Q: The target is a MerR family transcriptional regulator from Aurantimonas: MNLAIGDLSRRTGVKIPTIRYYEEIGLLPAPPRSAGNRRLYGEAHLRRLGFVRHARELGFDIEAIRELLDLAGHPTRPCAKADEIATAHLADIDRKRSEEHTS

The starting binder is a nanobody: QVQLQESGGGLVQAGGSLRLSCAASGSTSSISFMGWYRQAPGKEREFVAGIIWTGTLNYADSVKGRFTISRDNDTVYLQMNSLKPEDTAVYYCAALKVTYEGGVEMTIYWGQGTQVTVSS

The predicted pose of the binder on its target:
């Protein structure tokens, strides 16, 4: 399956600028490129974007979605960054005040 | 399959406290989040508080400083202090599983709900 960004947008209901933003911040992995340098999205991108959209509808903010993906074994950040997030969250279990992140 | 059992709801005067609990049972090993949502008559279900299995706690702005969520294994608790009539709702426990087969997918499980009524 190779989708252009417009097809990905139509199938998921996520607007193109939002898809681009998710790619920029690492929630959606960078797609491979065609010979003409166009983004080619596959089924994995479709599933990831559906997950992100559903999580947003349930009230998860971007950082919470990263944590859910990290637990699922699909980190959205470089390995060192993921380690920092995991360490900080473990420390938070002991003394944490929560933050509201609903969108 | 995951089953969720809520308890601790009831009637309380404004300014009072209640403690809700939600025990998860069944296939719980891949639960990554548990939390509470609430729905007042004529309103949409809204997020209240939740715990991600990393330990991160999240609260809706309307309950920050009054509600505290905590976890013991597959049971989560919601301590609700300084209750207001606006907190009157059915409170639903939610549990989230994330699966990896063929890509990432999310399954959410809901409890039956427990009524919280705060009288003025």
């Amino acid at each position: 399956m190779n989708l252009a960004i417009g097809d990905l947008s139509r199938r998921t209901g996520v607007k193109i600028p939002t898809i681009r933003y998710y790619e920029e911040i690492g929630l959606l992995p960078a797609p491979p490129r065609s010979a003409g340098n166009r983004r080619l999205y596959g089924e994995a991108h479709l599933r990831r974007l559906g997950f992100v959209r559903h999580a947003r509808e349930l009230g998860f903010d971007i950082e919470a979605i990263r944590e859910l993906l990290d637990l699922a074994g699909h980190p959205t950040r470089p390995c060192a960054k993921a380690d920092e997030i995991a360490t900080a969250h473990l420390a938070d279990i002991d003394r944490k005040r929560s933050e509201e992140h609903t969108s | 399959q995951v089953q969720l059992q809520e308890s601790g709801g009831g009637l309380v005067q404004a300014g009072g406290s209640l403690r809700l609990s939600c025990a998860a049972s069944g296939s719980t090993s891949s639960i990554s989040f548990m939390g509470w949502y609430r729905q007042a008559p004529g309103k949409e279900r809204e997020f209240v508080a939740g715990i991600i299995w990393t330990g991160t706690l999240n609260y809706a702005d309307s309950v920050k400083g009054r509600f505290t969520i905590s976890r013991d294994n597959d049971t989560v608790y919601l301590q609700m202090n300084s209750l207001k009539p606006e907190d009157t709702a059915v409170y639903y426990c939610a549990a989230l599983k994330v699966t990896y087969e063929g890509g990432v997918e999310m399954t959410i499980y809901w409890g039956q709900g427990t009524q919280v009524t705060v009288s003025s």

Where do they meet?

A: On a mostly helical, hydrophobic patch of the target that includes Phe51, Leu58, loop residue Phe60, Leu68 and Leu71, flanked by Arg47 and Glu67. Nanobody residues are numbered sequentially here. All structures and outcomes come from computer prediction, not measurement.

Q: Would you expect N58H+G103D+M106V to help the nanobody engage the target?

A: No, it should hinder engagement severely, and no reliable pose emerges. Met106 in CDR3 originally lies against the target's Phe51, His54 and Leu58, while the other two positions make little contact. Valine may lack the reach, but the three effects can't be separated.

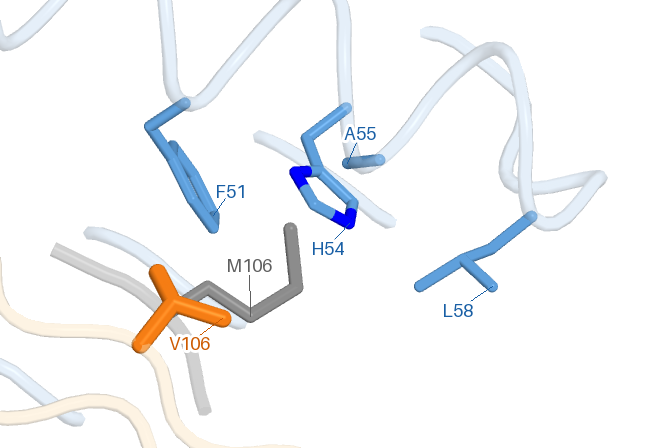
M106V near the target's Phe51, His54, Ala55 and Leu58, with the old side chain gray, the new one orange and target residues blue. Here and below, any dashes link polar atoms that lie close in one sampled model; some don't hold up in repeat predictions, and the text doesn't count them.

Q: Is S32I+F33L+Y59F bad news for binding?

A: Yes, predicted binding suffers badly, again without a trustworthy pose. In the starting design, CDR1's Ser32 meets the target's Leu71 and Phe33 meets its Phe60, while the binder's Tyr59 has no stable contact. Losing the aromatic pairing is one possible cause.

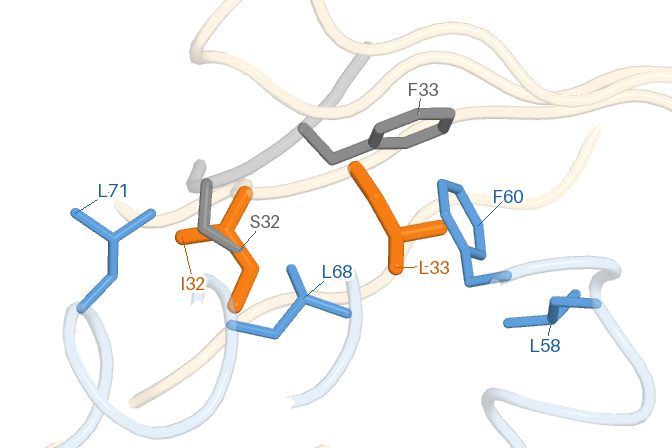
F33L and S32I near the target's Leu58, Phe60, Leu68 and Leu71.

Q: Is I52F deleterious?

A: Yes, it is predicted to be. Ile52 in CDR2 rests on the target's Ala64 and Glu67. Phenylalanine also reaches Phe60 and Leu68 there, and the pose moves. The ring may fit poorly in these surroundings despite touching more.

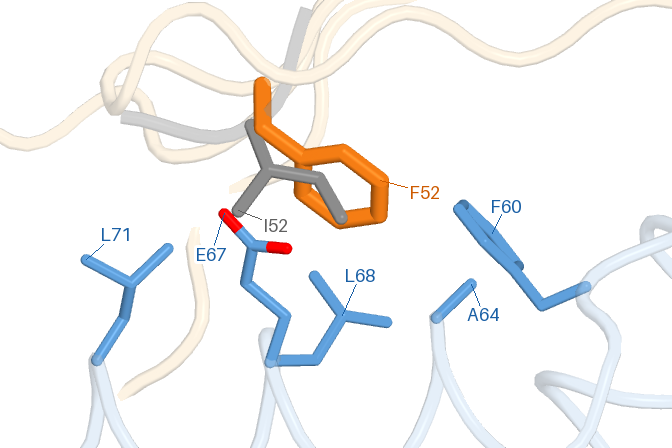
I52F near the target's Phe60, Ala64, Glu67, Leu68 and Leu71.

Q: What happens to affinity with L96F+V98I+G102L?

A: Predicted affinity falls. In CDR3, position 96 keeps the target's Phe60 but trades Leu68 for Leu58, position 98 adds Leu68 to Phe51 and Ala72, and position 102 keeps its backbone hydrogen bond to Arg47. Enlarging all three may crowd the loop.

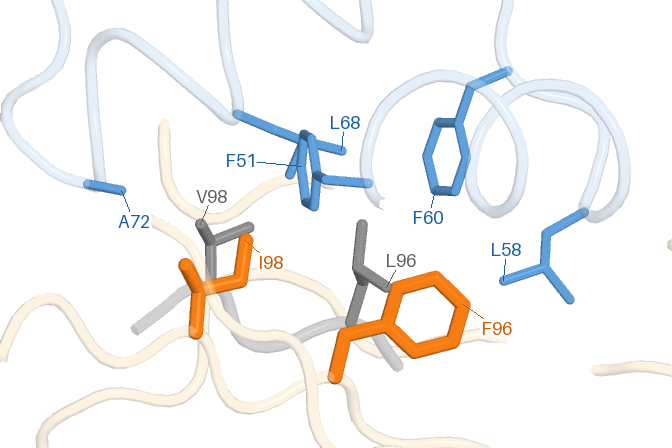
V98I and L96F near the target's Phe51, Leu58, Phe60, Leu68 and Ala72.

Q: Should I108V help engagement?

A: Yes, it should, and this mutant becomes the baseline. Ile108 in CDR3 sits against the target's Leu58, whereas valine only grazes Leu58 and His54. The binder's Leu96 switches from the target's Leu68 to Leu58, so removing a methyl group may let the loop settle better.

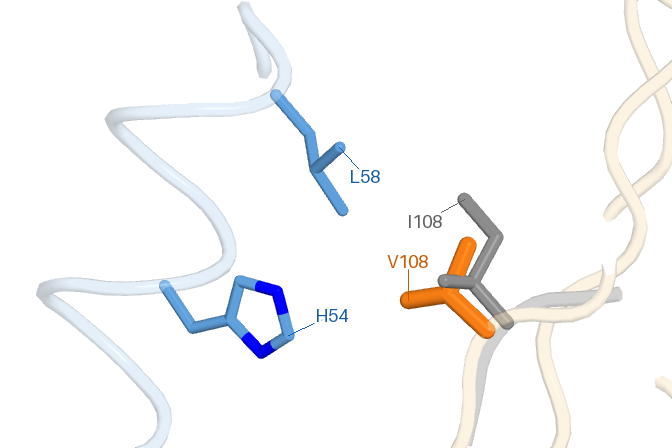
I108V near the target's His54 and Leu58.

Q: Does V98A spell trouble for binding?

A: No, the prediction is neutral, so the baseline stays. Alanine keeps the target's Phe51 and loses Ala72, while the binder's Ile52 and Leu96 pick up the target's Leu68. A small side chain seems sufficient here.

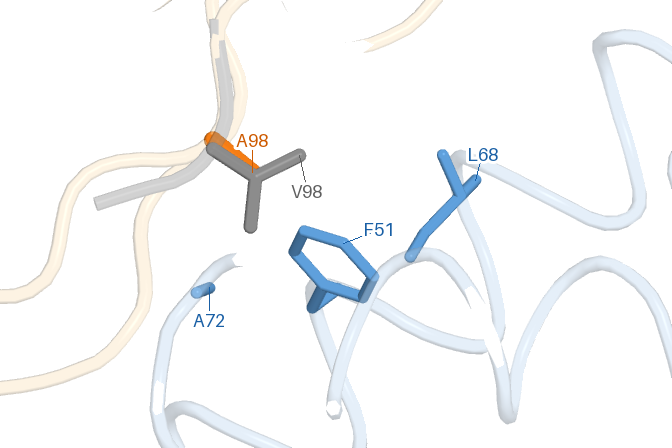
V98A near the target's Phe51, Leu68 and Ala72.

Q: Is L57I detrimental?

A: No, it is predicted to be neutral and isn't kept. Neither side chain at this CDR2 position has a lasting target contact. The salt bridge from the binder's Glu105 to the target's Arg47 disappears, hinting that it matters little.

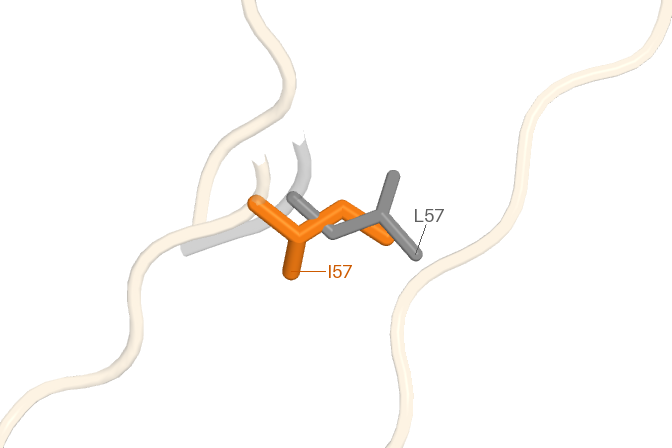
L57I, with no target residue close enough to draw.

Q: How does affinity respond to S30R?

A: Predicted affinity holds steady, as does the baseline. Neither serine nor arginine at this CDR1 position finds a consistent partner. The binder's Trp110 loses the target's Leu58 at no evident cost.

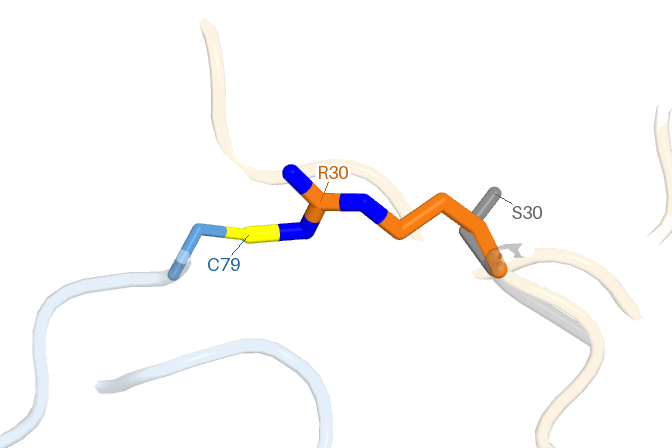
S30R near the target's Cys79, with the old binder laid onto the new pose.

Q: Would you expect Y100H to help?

A: No, modelled engagement seems unaffected, and it isn't kept. Tyr100 in CDR3 touches and hydrogen-bonds to the target's His74. Histidine loses the bond but lies against both His74 and Ala72, apparently an even trade.

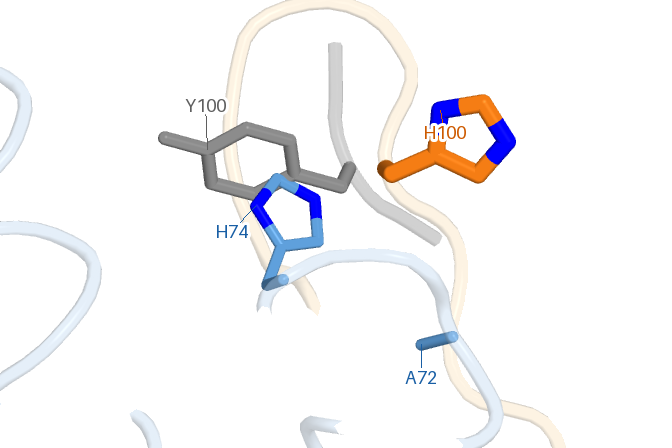
Y100H near the target's Ala72 and His74.

Q: Is I52F+L96I+V98A bad news for binding?

A: No, predicted binding rises, and this mutant is the new baseline. In a shifted pose, Phe52 adds the target's Phe60 and Leu68 to Ala64 and Glu67. Ile96 keeps Phe60 but releases Leu58, and Ala98 keeps Phe51 but releases Ala72.

Q: Why would I52F behave differently now?

A: Perhaps the reshaped side chain at 96 and the smaller one at 98 make room for its ring. Val108 is also present this time, and L96I never appears alone, so no single substitution earns the credit.

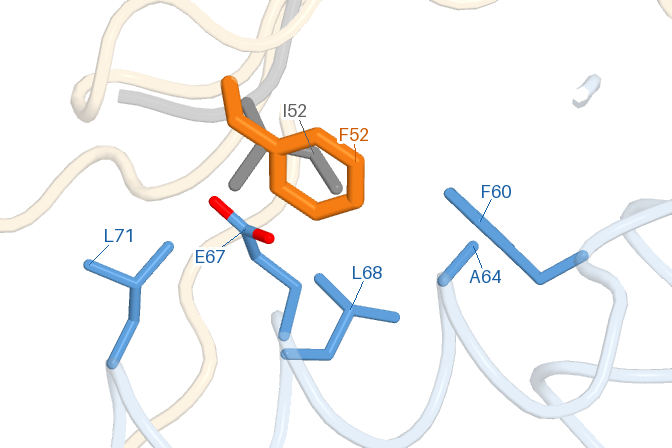
I52F near the target's Phe60, Ala64, Glu67, Leu68 and Leu71, with the old binder laid onto the new pose.

Q: Is F33W+Y100A+E105S deleterious?

A: No, it is computed to be neutral and isn't carried forward. The pose shifts, but Trp33 still meets the target's Phe60. In this baseline, position 100 bonds backbone to backbone with the target's Ala72, which alanine can do too. Position 105 only brushes the target either way.

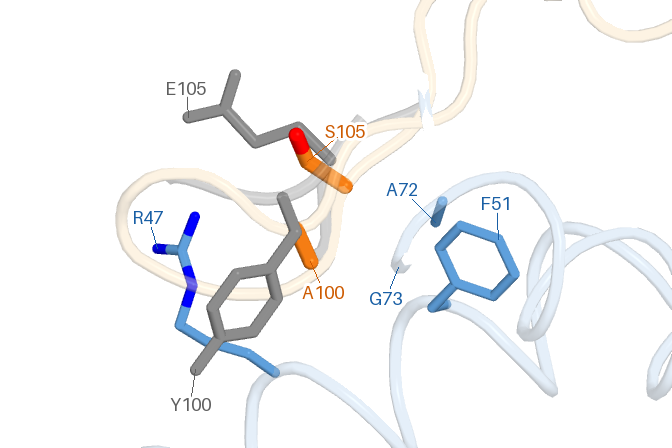
Y100A and E105S near the target's Arg47, Phe51, Ala72 and Gly73, with the old binder laid onto the new pose.

Q: What happens to affinity with Y59A+G103N+E105R?

A: Predicted affinity is about level despite a shifted pose, so the baseline stands. Binder position 59 stays without a regular partner, Asn103 leans on the target's Arg47 more than glycine does, and Arg105 just skims its Phe51. Even a charge reversal seems tolerable at this edge.

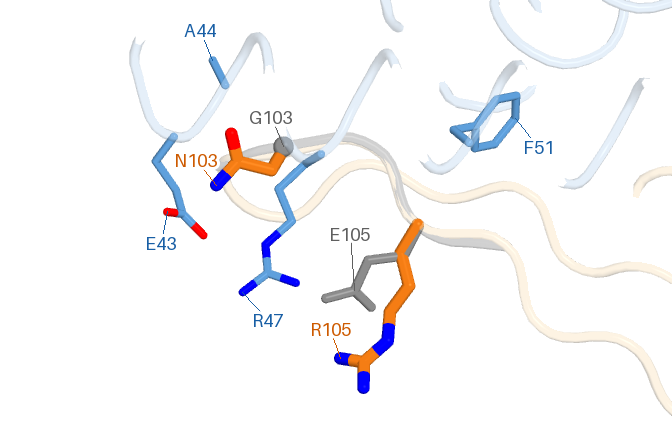
G103N and E105R near the target's Glu43, Ala44, Arg47 and Phe51.

Q: Should V108Y help engagement?

A: No, it should hinder it greatly. Tyrosine presses on the target's Leu58, which valine only grazes, and the pose moves. Since valine also outperforms isoleucine here, room is probably limited.

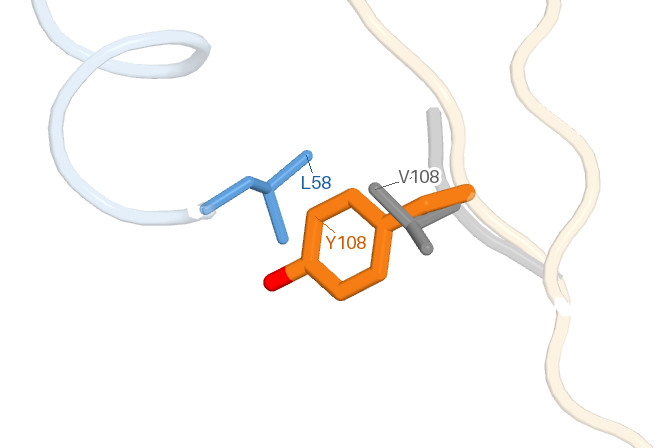
V108Y near the target's Leu58, with the old binder laid onto the new pose.

Q: Does F33I spell trouble for binding?

A: Yes, predicted binding drops sharply. Isoleucine keeps the target's Phe60 and adds Leu68, but the pose shifts: the binder's Phe52 loses the target's Phe60, and its Ser32 and Thr54 lose Leu71. A flat ring at 33 may organize this cluster, which fits the results for the tryptophan and leucine mutants.

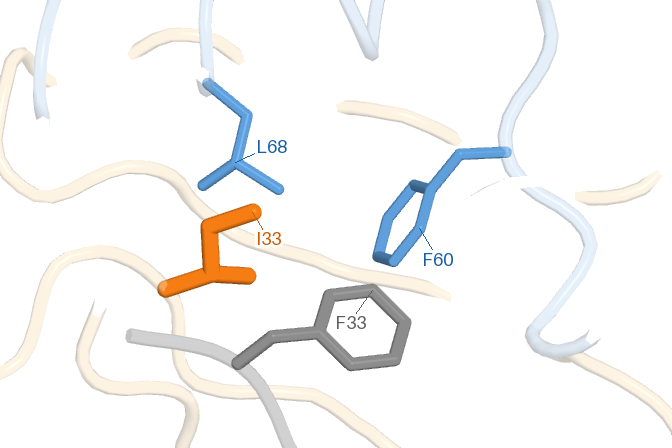
F33I near the target's Phe60 and Leu68.

Q: Is E105S alone detrimental?

A: No, the prediction is neutral, and it isn't kept. Glutamate lightly touches the target's Arg47 and Phe51, serine only Phe51. With no salt bridge in this baseline, there seems little to lose.

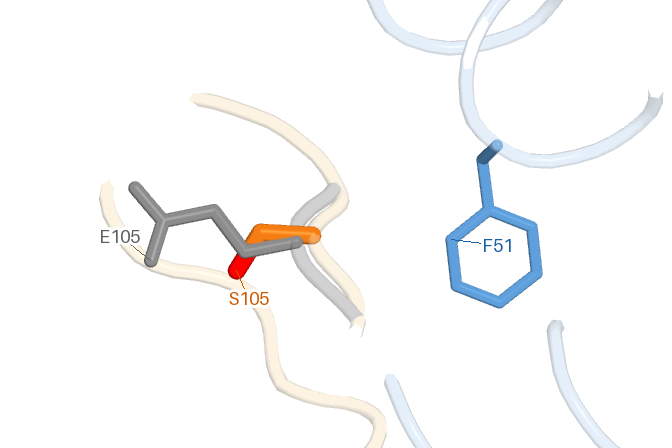
E105S near the target's Phe51, with the old binder laid onto the new pose.

Q: How does affinity respond to A98L+V104Y+E105L?

A: Predicted affinity falls. Leu98 extends beyond the target's Phe51 to Leu68, Leu71 and Ala72. Tyr104 keeps valine's contacts with the target's Arg48, Phe51 and Leu69, adding Ala72, Gly73 and a hydrogen bond to Arg48. Leu105 makes little contact. The pose shifts and the binder's Ser32 and Thr54 lose the target's Leu71, so the added bulk may displace the other loops.

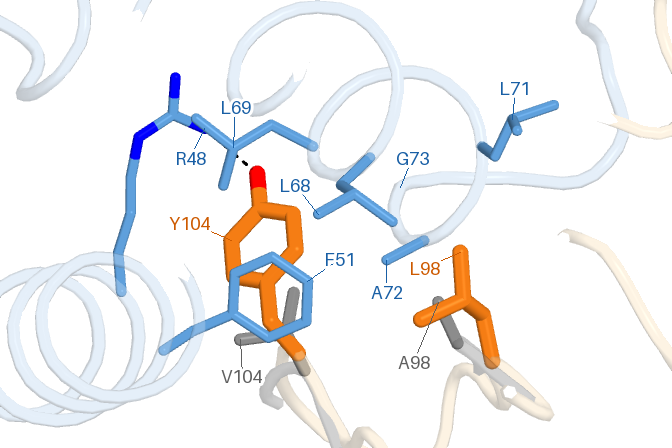
V104Y and A98L near the target's Arg48, Phe51, Leu68, Leu69, Leu71, Ala72 and Gly73, with the old binder laid onto the new pose.

Q: Would you expect E105L alone to help?

A: No, modelled engagement seems unaffected, although the pose moves. Leucine loses glutamate's faint contact with the target's Arg47 and still skims Phe51. That points to A98L, V104Y or both as the previous mutant's problem.

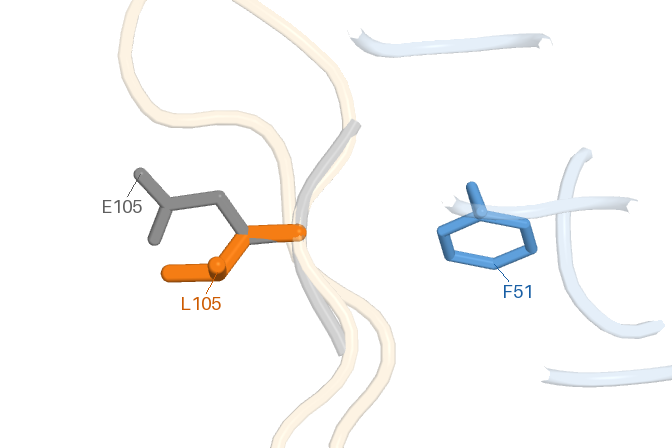
E105L near the target's Phe51, with the old binder laid onto the new pose.

Q: Which design comes out best?

A: The one carrying I52F+L96I+V98A+I108V: QVQLQESGGGLVQAGGSLRLSCAASGSTSSISFMGWYRQAPGKEREFVAGIFWTGTLNYADSVKGRFTISRDNDTVYLQMNSLKPEDTAVYYCAAIKATYEGGVEMTVYWGQGTQVTVSS

It is predicted to bind better than the start, with moderate confidence in the interface.

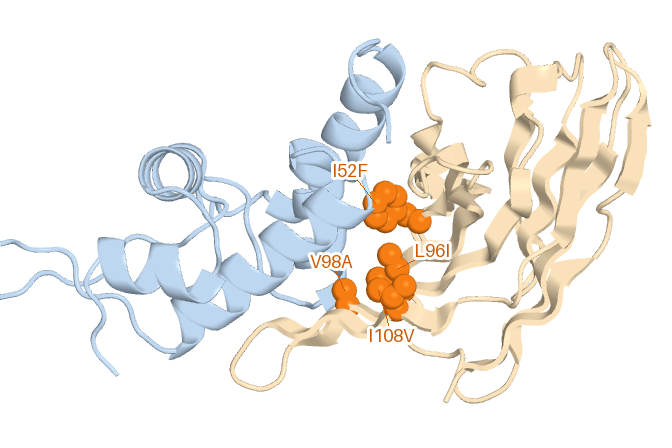
The final complex, with the target pale blue, the binder pale orange and side chains that differ from the start as orange spheres.

Q: What does this target want from a binder?

A: The predictions favor an aromatic residue at binder position 33 against the target's Phe60, joined by Phe52 when Ile96, Ala98 and Val108 accompany it. The binder's Val104 and Met106 give hydrophobic cover around the target's Phe51, and its Ser32 and Thr54 meet Leu71. Hydrogen bonds run from the binder's Thr54 and Thr56 to the target's Glu67, from framework Tyr37 to the Leu58 backbone, and from the backbone at 100 to Ala72. These contacts persist in the best design, though their individual worth is untested.

Binder positions 30, 57, 100 and 105 appear tolerant. The predictions argue against losing the ring at 33, placing a large residue at 108, or enlarging several CDR3 side chains together. Here, extra contacts often come with weaker predicted binding, and fit seems to matter more.